# Side-chain preferences of an antibody Fv against a Xenorhabdus antirestriction protein

The surface that this Fv covers on the Xenorhabdus antirestriction protein is largely helical. Exposed phenylalanines and leucines lie beside a more polar stretch, with the N-terminal segment at one edge. All structures and binding effects described here are model predictions, and experiments might show otherwise.

Target: MPNNELIMLDSLALSVVFPDKTPLERLFLGFLLANTASTLCSDYQPEQWTSRQVSELLTYMVPTRAETYSVYLPVTQLTVTLSADAFGLAVTAIVSARIAVPDTQNEEQLS

Starting design: VH: QVQLVQSGAEVKKPGASVKVSCKASGYTFLDYNMHWVRQAPGQGLEWMGYIMPFNGATSYHQNFKDRVTMTRDTSISTAYMELSRLRSDDTAVYYCARGLFFNFPNSALAIWGQGTTVTVSS VL: DIVMSQSPSSLSASVGDRVTITCKSSQSVLYPQLGKSFLAWYQQKPGKSPKLLIYWADKLQSGVPDRFSGSGSGTDFTLTISSLQPEDFATYYCQQSLSPPTFGQGTKLEIK

Modelled complex:
Amino acid sequence: MPNNELIMLDSLALSVVFPDKTPLERLFLGFLLANTASTLCSDYQPEQWTSRQVSELLTYMVPTRAETYSVYLPVTQLTVTLSADAFGLAVTAIVSARIAVPDTQNEEQLS
Amino acid sequence: QVQLVQSGAEVKKPGASVKVSCKASGYTFLDYNMHWVRQAPGQGLEWMGYIMPFNGATSYHQNFKDRVTMTRDTSISTAYMELSRLRSDDTAVYYCARGLFFNFPNSALAIWGQGTTVTVSS
Amino acid sequence: DIVMSQSPSSLSASVGDRVTITCKSSQSVLYPQLGKSFLAWYQQKPGKSPKLLIYWADKLQSGVPDRFSGSGSGTDFTLTISSLQPEDFATYYCQQSLSPPTFGQGTKLEIK
């Protein structure tokens, strides 16, 4: 199972991609990024990630182990080959969208 | 309005199988792991395993590994737990429970279904 | 599996009392890279599903009254109810999630 081990990502890269977060929040985001990568890529192995900045408004994490990754897309139920850059952008986008969602998804249900 | 609603009570004979459903609503089903926990009468809580709805991957406790199958149908936001070769000591309330954090397998169990009573008797 | 042992198995207390329940793990449940103990506390009333009270040993879940608190690190943990209310009679469970999740055997709290 790809999620049986938590990994640390490069703290410098995390600070570049998530400059508004505390050190603890960045560590937690690092584990979320690694877990998300494992969910999308069934043969994912723990690795170091770096940052890439395309513009002032677009910065994301990029994995460094391989040039391409086999990525599962649940909507289409297909596995596609993505570059390290595209895979990193996808993982960063998925995690970023989730940390922006209000805490209401974690509140106890009221009947 | 996060809610987990489980299927109704079941009475089974030894050797049969049972499949319990757990329908999620009020949150993004693909984003959180779904765990199954059971509780025998007068006993504590026993974790059985989880499924990752995103890709269908599972992790089972060793005690259930050869008898349990966890699946999901993402089109209806529903998780399933099937336990085969039932015996009388499988009589319990079976709960589905959602993890607290997005895609974090080591999280606490924040949202619980109402429980499904399964009775195994000859 | 990490064995979780709770103490006491049951207790009786009066409204307004300060109550403590302990939980010990057979090995550390601290995840050093996050600096967090993966330890949760649940409340379960008869005929109801468990309700999460505390996660990461000392973090109060949303919607839980602040008379509940958690403490400890590594292997030794405590749930405290600072001023017991009538609605607090229940069975309480600790749970670790560092490895395959395991629960303590439970502590039944009865109100006098």

Binder residues are marked HC (heavy chain) or LC (light chain), and unmarked residues belong to the target. Numbering is sequential along each chain and follows no antibody scheme.

## CDR-H3 and CDR-L1 around the helical face

Round 1 tests HC P105I in CDR-H3, where the proline rests against target Asn3. Predicted affinity decreases relative to the starting design, so proline stays. The variant cannot be placed reliably on the target; the ring may be needed to restrain the loop's backbone.

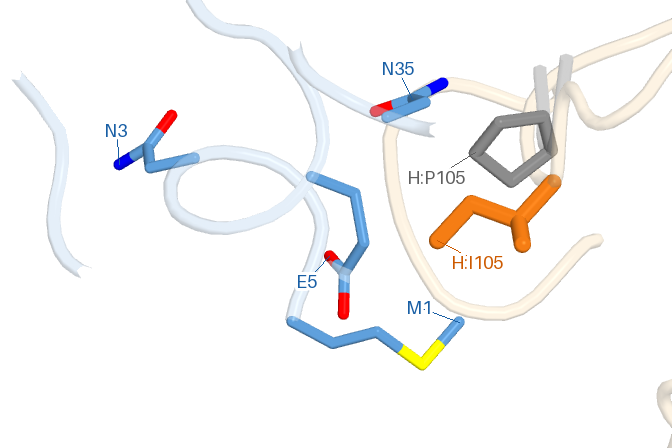
HC P105I, with the old side chain in gray, the new one in orange, and target Met1, Asn3, Glu5 and Asn35 in blue. Throughout, dashed lines are the polar contacts of just the one model drawn; the discussion ignores those that don't recur across predictions.

In round 2, LC F38Y adds a hydroxyl to a CDR-L1 ring with no persistent target contact. The variant is predicted to be strongly affinity-lowering and is dropped. It has no dependable bound structure, and direct contacts do not explain the loss.

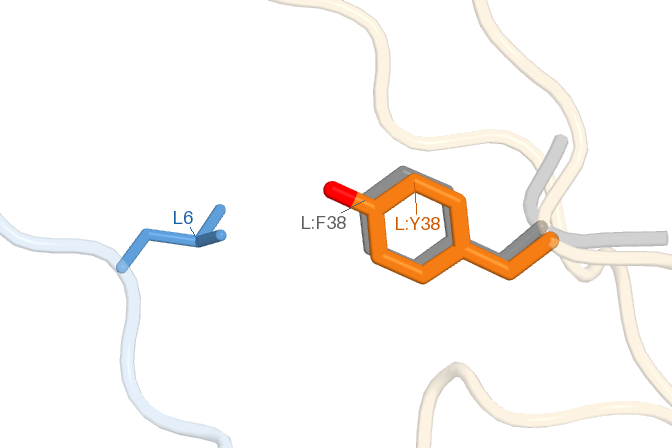
LC F38Y with target Leu6.

Round 3 makes LC Y31H in CDR-L1, where the tyrosine lies against target Phe31. Should the binder carry this mutation, its affinity is expected to rise, and it becomes the best design so far. Histidine keeps the Phe31 contact as the binder shifts: HC Pro105 reaches Pro2, while HC Asp31 loses packing against Arg98 but retains their salt bridge. The smaller ring may let the Fv settle more favorably.

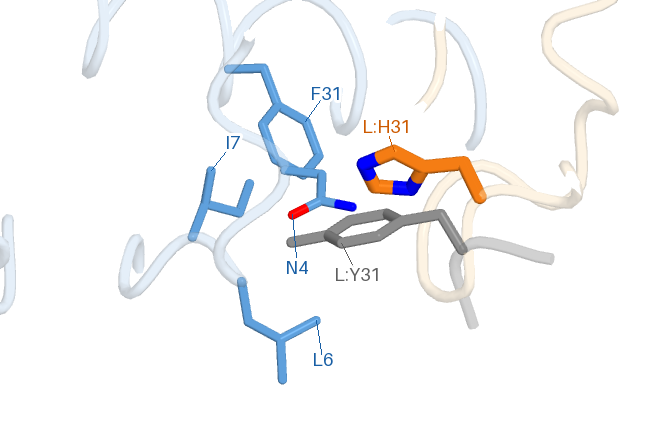
LC Y31H with target Asn4, Leu6, Ile7 and Phe31.

Round 4 tests HC F104M, replacing a CDR-H3 ring set among target Phe28, Phe31 and Leu32. Introducing it gives a steep decline in predicted binding, so phenylalanine stays. No reliable complex emerges. A flexible methionine probably cannot reproduce the fit of a flat ring against this aromatic patch.

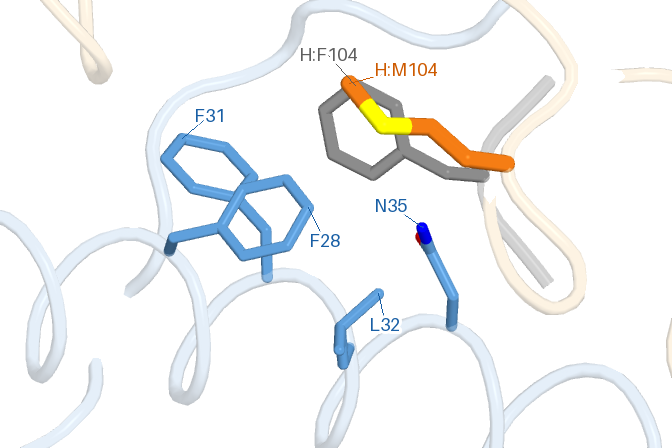
HC F104M, laid onto the earlier design's pose, with target Phe28, Phe31, Leu32 and Asn35.

## Heavy-chain loops around Arg98 and Thr39

In round 5, HC D31Y replaces the CDR-H1 aspartate that forms a salt bridge with target Arg98. Per the model, it probably lowers affinity a great deal, and it is set aside. The variant's placement is uncertain, but lost charge pairing and added bulk are plausible causes.

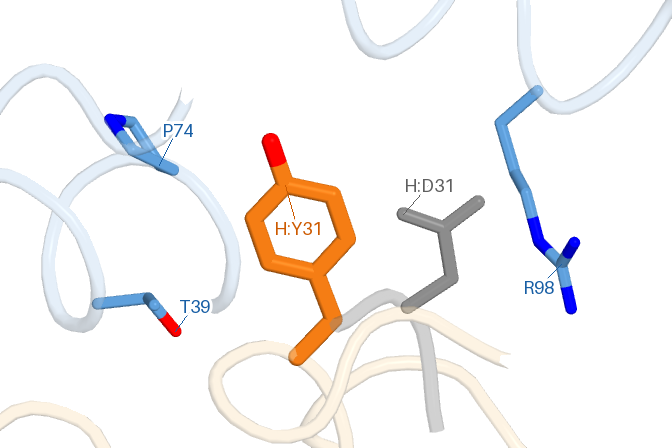
HC D31Y with target Thr39, Pro74 and Arg98.

Round 6 makes HC M52N in CDR-H2, where methionine leans on target Thr39. Calculations indicate that it favors complex formation, and it is carried forward with LC Y31H. The asparagine hydrogen-bonds to Thr39. In the shifted complex, HC Asn103 trades a hydrogen bond to Thr36 for one to Thr39, and HC Asp31 regains its packing against Arg98. An amide seems to suit the threonine hydroxyl better than a nonpolar chain does.

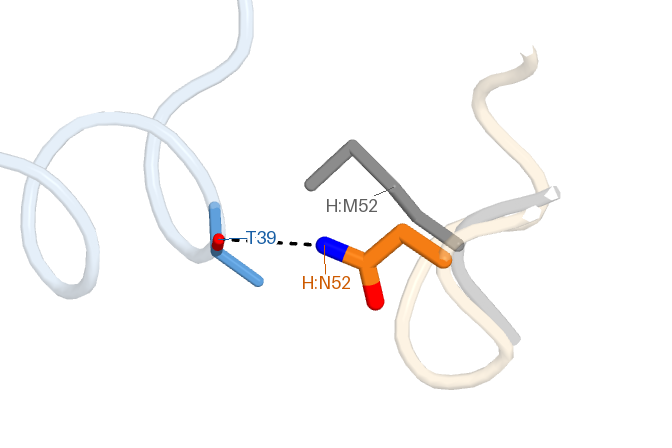
HC M52N with target Thr39.

Round 7 tests HC F102Q, at a CDR-H3 ring that contacts target Ile94 and Arg98. Against the best design so far, computed affinity decreases sharply, and the mutation is discarded. The bound arrangement is unresolved. Glutamine likely lacks the broad nonpolar face needed to cover isoleucine and the long arginine side chain.

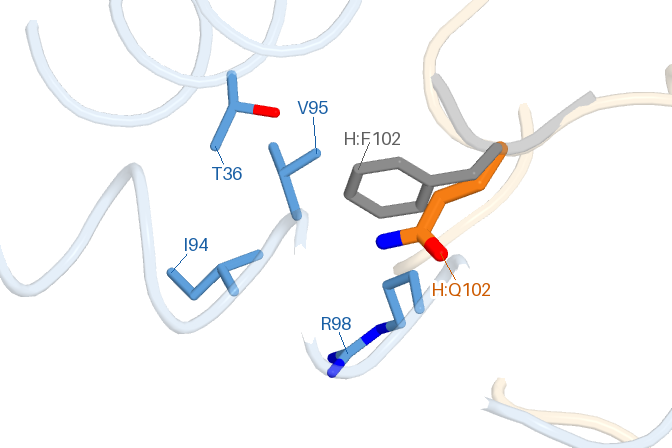
HC F102Q, laid onto the earlier design's pose, with target Thr36, Ile94, Val95 and Arg98.

## The CDR-H1 side

In round 8, HC L30N replaces a CDR-H1 leucine that only grazes target Pro74. The variant is modelled as affinity-lowering, so leucine remains. Asparagine finds no lasting partner on the target, although HC Phe102 gains contact with Leu32 and HC Asn103 bonds to Thr36. These contacts do not readily account for the decline.

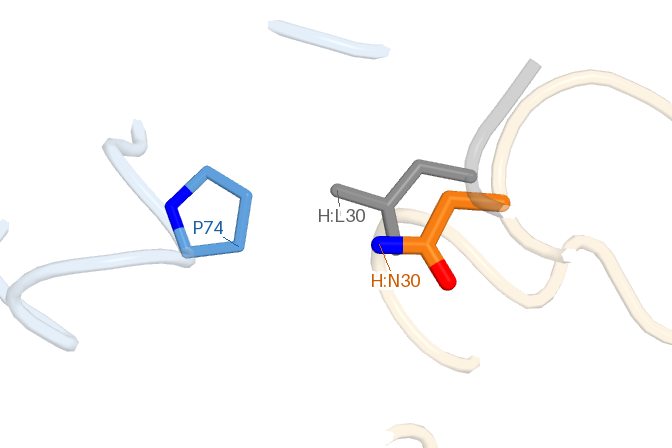
HC L30N with target Pro74.

Round 9 makes HC Y27N in the same loop, where tyrosine sits against target Gln105. With this mutation, affinity is expected to hold about steady, and it is not adopted. The binder shifts and the position loses its contact, suggesting that this packing contributes little.

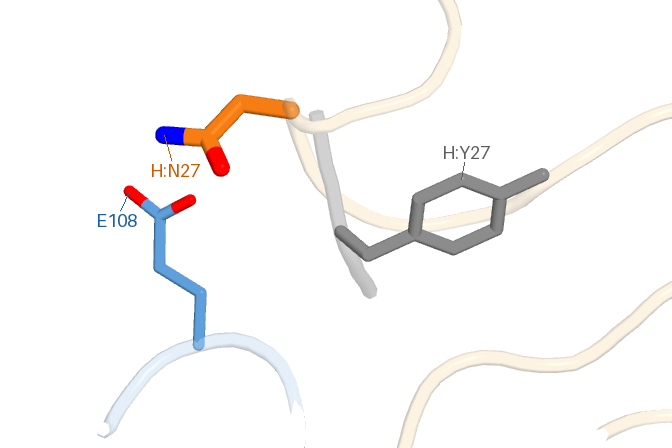
HC Y27N with target Glu108, the old binder laid onto the new pose.

## CDR-H3 along the target helix

Round 10 tests HC N103D. This CDR-H3 asparagine nestles against target Asn35, shares backbone-mediated hydrogen bonds with it, and also bonds to Thr39. The result is a large decline in predicted binding, and asparagine stays. In a shifted complex, aspartate gains a salt bridge to Arg98 but loses the bonds to Thr39 and the Asn35 backbone. A carboxylate cannot donate hydrogen bonds as the amide does, and the new charge pair apparently fails to compensate.

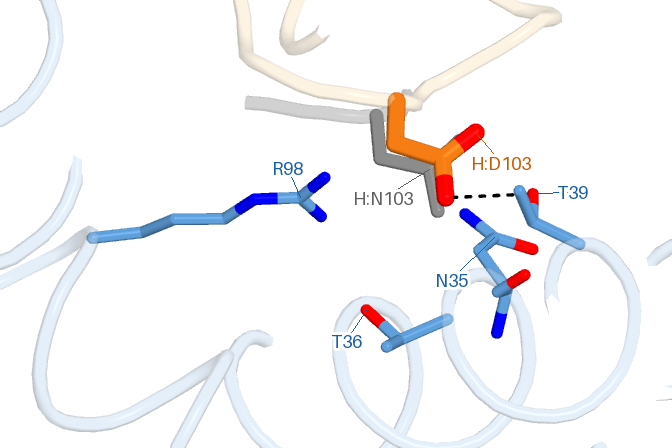
HC N103D with target Asn35, Thr36, Thr39 and Arg98.

Round 11 makes HC F104L, again at the ring that meets target Phe28, Phe31 and Leu32. The model suggests that it greatly lowers affinity, and it is rejected. Leucine reaches the same residues and Asn35, but the binder moves, HC Phe102 leaves Ile94, and HC Asn103 loses part of its hold on Asn35. Together with the methionine result, this implies that aromatic shape matters here beyond hydrophobicity alone.

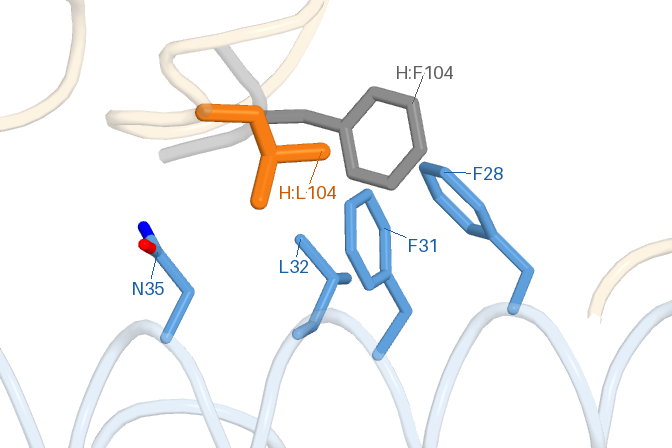
HC F104L with target Phe28, Phe31, Leu32 and Asn35.

## CDR-H2 around Thr39 and Tyr72

In round 12, HC F54I replaces a CDR-H2 ring touching target Thr39, Leu40, Tyr72 and Pro74. Calculations indicate that the mutation favors complex formation, and it joins the best design so far. Isoleucine keeps only Thr39 and Pro74. As the binder shifts, HC Asn55 settles against Thr39 and HC Asn103 loses packing against Asn35. The compact side chain may seat the loop better despite its shorter reach.

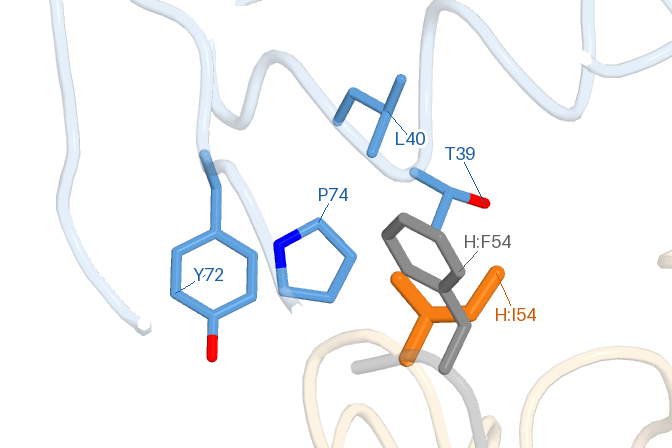
HC F54I with target Thr39, Leu40, Tyr72 and Pro74.

Round 13 tests HC N55A, removing the neighboring amide that touches target Thr39 and hydrogen-bonds to its backbone. Predicted affinity decreases steeply, so asparagine is retained. Alanine contacts Tyr72 instead, and in the shifted complex HC Asn52 also loses its bond to Thr39. The amide probably supports a wider polar network that new nonpolar contacts cannot replace.

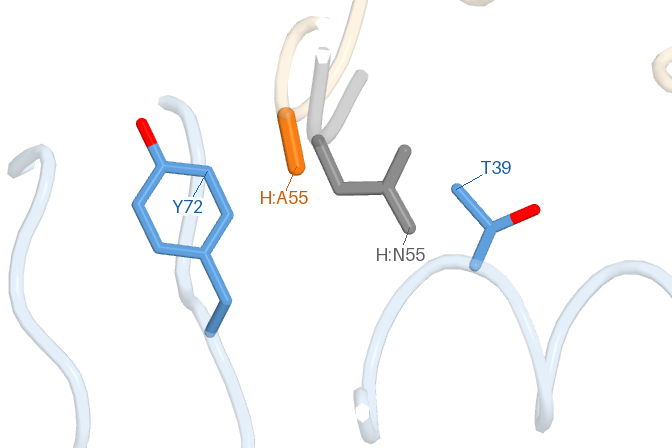
HC N55A with target Thr39 and Tyr72.

## CDR-L2, CDR-L3 and the base of CDR-H3

Round 14 makes LC W56N in CDR-L2, where tryptophan lies against target Phe28. The variant is computed to be strongly affinity-lowering and is dropped. Asparagine hydrogen-bonds to Gln109, while the binder shifts and HC Phe101 leaves Phe28 for target Gln105 and Asn106. HC Phe102 also loses Ile94. The large indole likely helps hold the Fv over the hydrophobic patch.

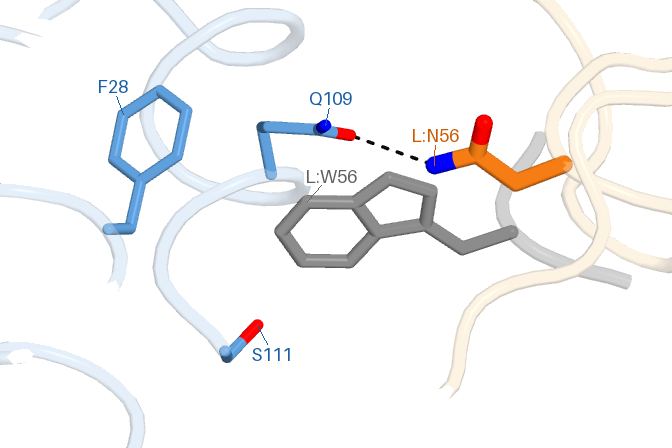
LC W56N with target Phe28, Gln109 and Ser111.

In round 15, LC P100G changes a CDR-L3 proline that makes no sustained target contact. Should the binder carry it, predicted affinity stays about level, and it is not taken forward. Glycine does not engage the target either, so added flexibility appears to be tolerated here.

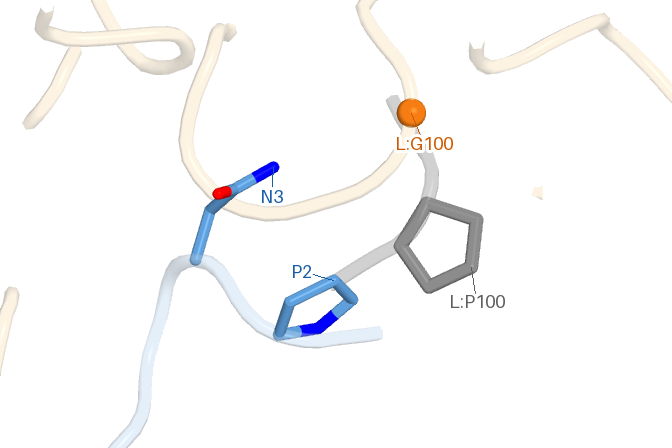
LC P100G with target Pro2 and Asn3.

Round 16 tests HC L100T, at a CDR-H3 leucine that just brushes target Glu108. Introducing it gives essentially no shift in modelled binding, and leucine stays. Threonine makes no consistent contact, and an added hydrogen bond between HC Asn103 and target Asn35 brings no evident benefit. The position seems peripheral.

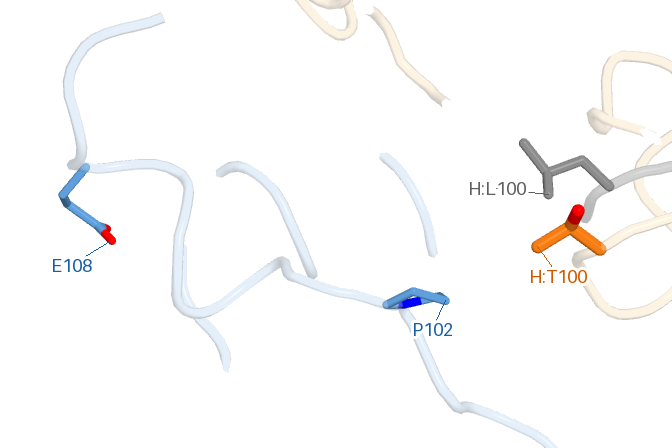
HC L100T with target Pro102 and Glu108.

Round 17 makes LC Q61Y in CDR-L2, where glutamine has marginal contact with target Asn106. Calculations indicate that it is roughly neutral toward complex formation, and it is not kept. The binder shifts and tyrosine only skims Gln105, probably burying too little surface to matter.

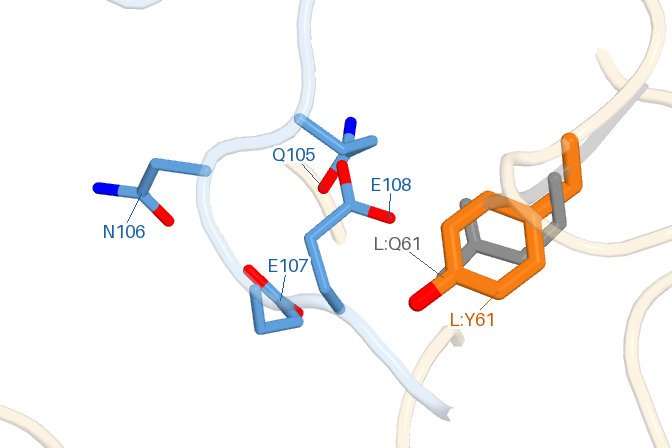
LC Q61Y with target Gln105, Asn106, Glu107 and Glu108.

## The whole interface

The best design overall carries LC Y31H and HC M52N/F54I. It is predicted to bind far better than the starting design, and its interface is modelled with confidence.

Final design: VH: QVQLVQSGAEVKKPGASVKVSCKASGYTFLDYNMHWVRQAPGQGLEWMGYINPINGATSYHQNFKDRVTMTRDTSISTAYMELSRLRSDDTAVYYCARGLFFNFPNSALAIWGQGTTVTVSS VL: DIVMSQSPSSLSASVGDRVTITCKSSQSVLHPQLGKSFLAWYQQKPGKSPKLLIYWADKLQSGVPDRFSGSGSGTDFTLTISSLQPEDFATYYCQQSLSPPTFGQGTKLEIK

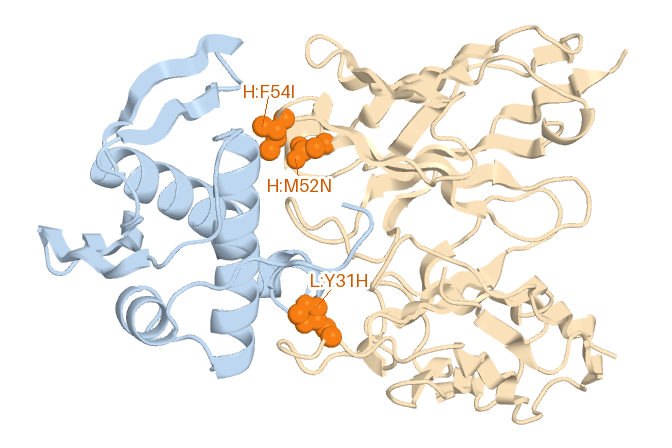
The final complex, with the target in pale blue, the binder in pale orange, and side chains that differ from the start as orange spheres.

On the hydrophobic patch of target Phe28, Phe31 and Leu32, the predictions favor large aromatics, specifically HC Phe104 and LC Trp56. HC Phe101 and LC Leu34 also cover this patch but are untested. At LC position 31, the smaller histidine is preferred to tyrosine. Around target Arg98, the favored pairing is an acid, HC Asp31, with a ring, HC Phe102, that also covers Ile94.

At target Asn35 and Thr39, the predictions favor neutral amides that can both donate and accept hydrogen bonds: HC Asn52, HC Asn55 and HC Asn103, with the compact HC Ile54 alongside. HC positions 27 and 100 and LC positions 61 and 100 tolerate the substitutions tried, without predicted gain.

The predictions disfavor swapping the central aromatics for aliphatic or polar side chains, removing the acid beside Arg98, and charging or truncating the amides, even when new contacts appear. They also favor keeping HC Pro105, HC Leu30 and LC Phe38, where the tested mutations are costly despite little or no direct contact with the target.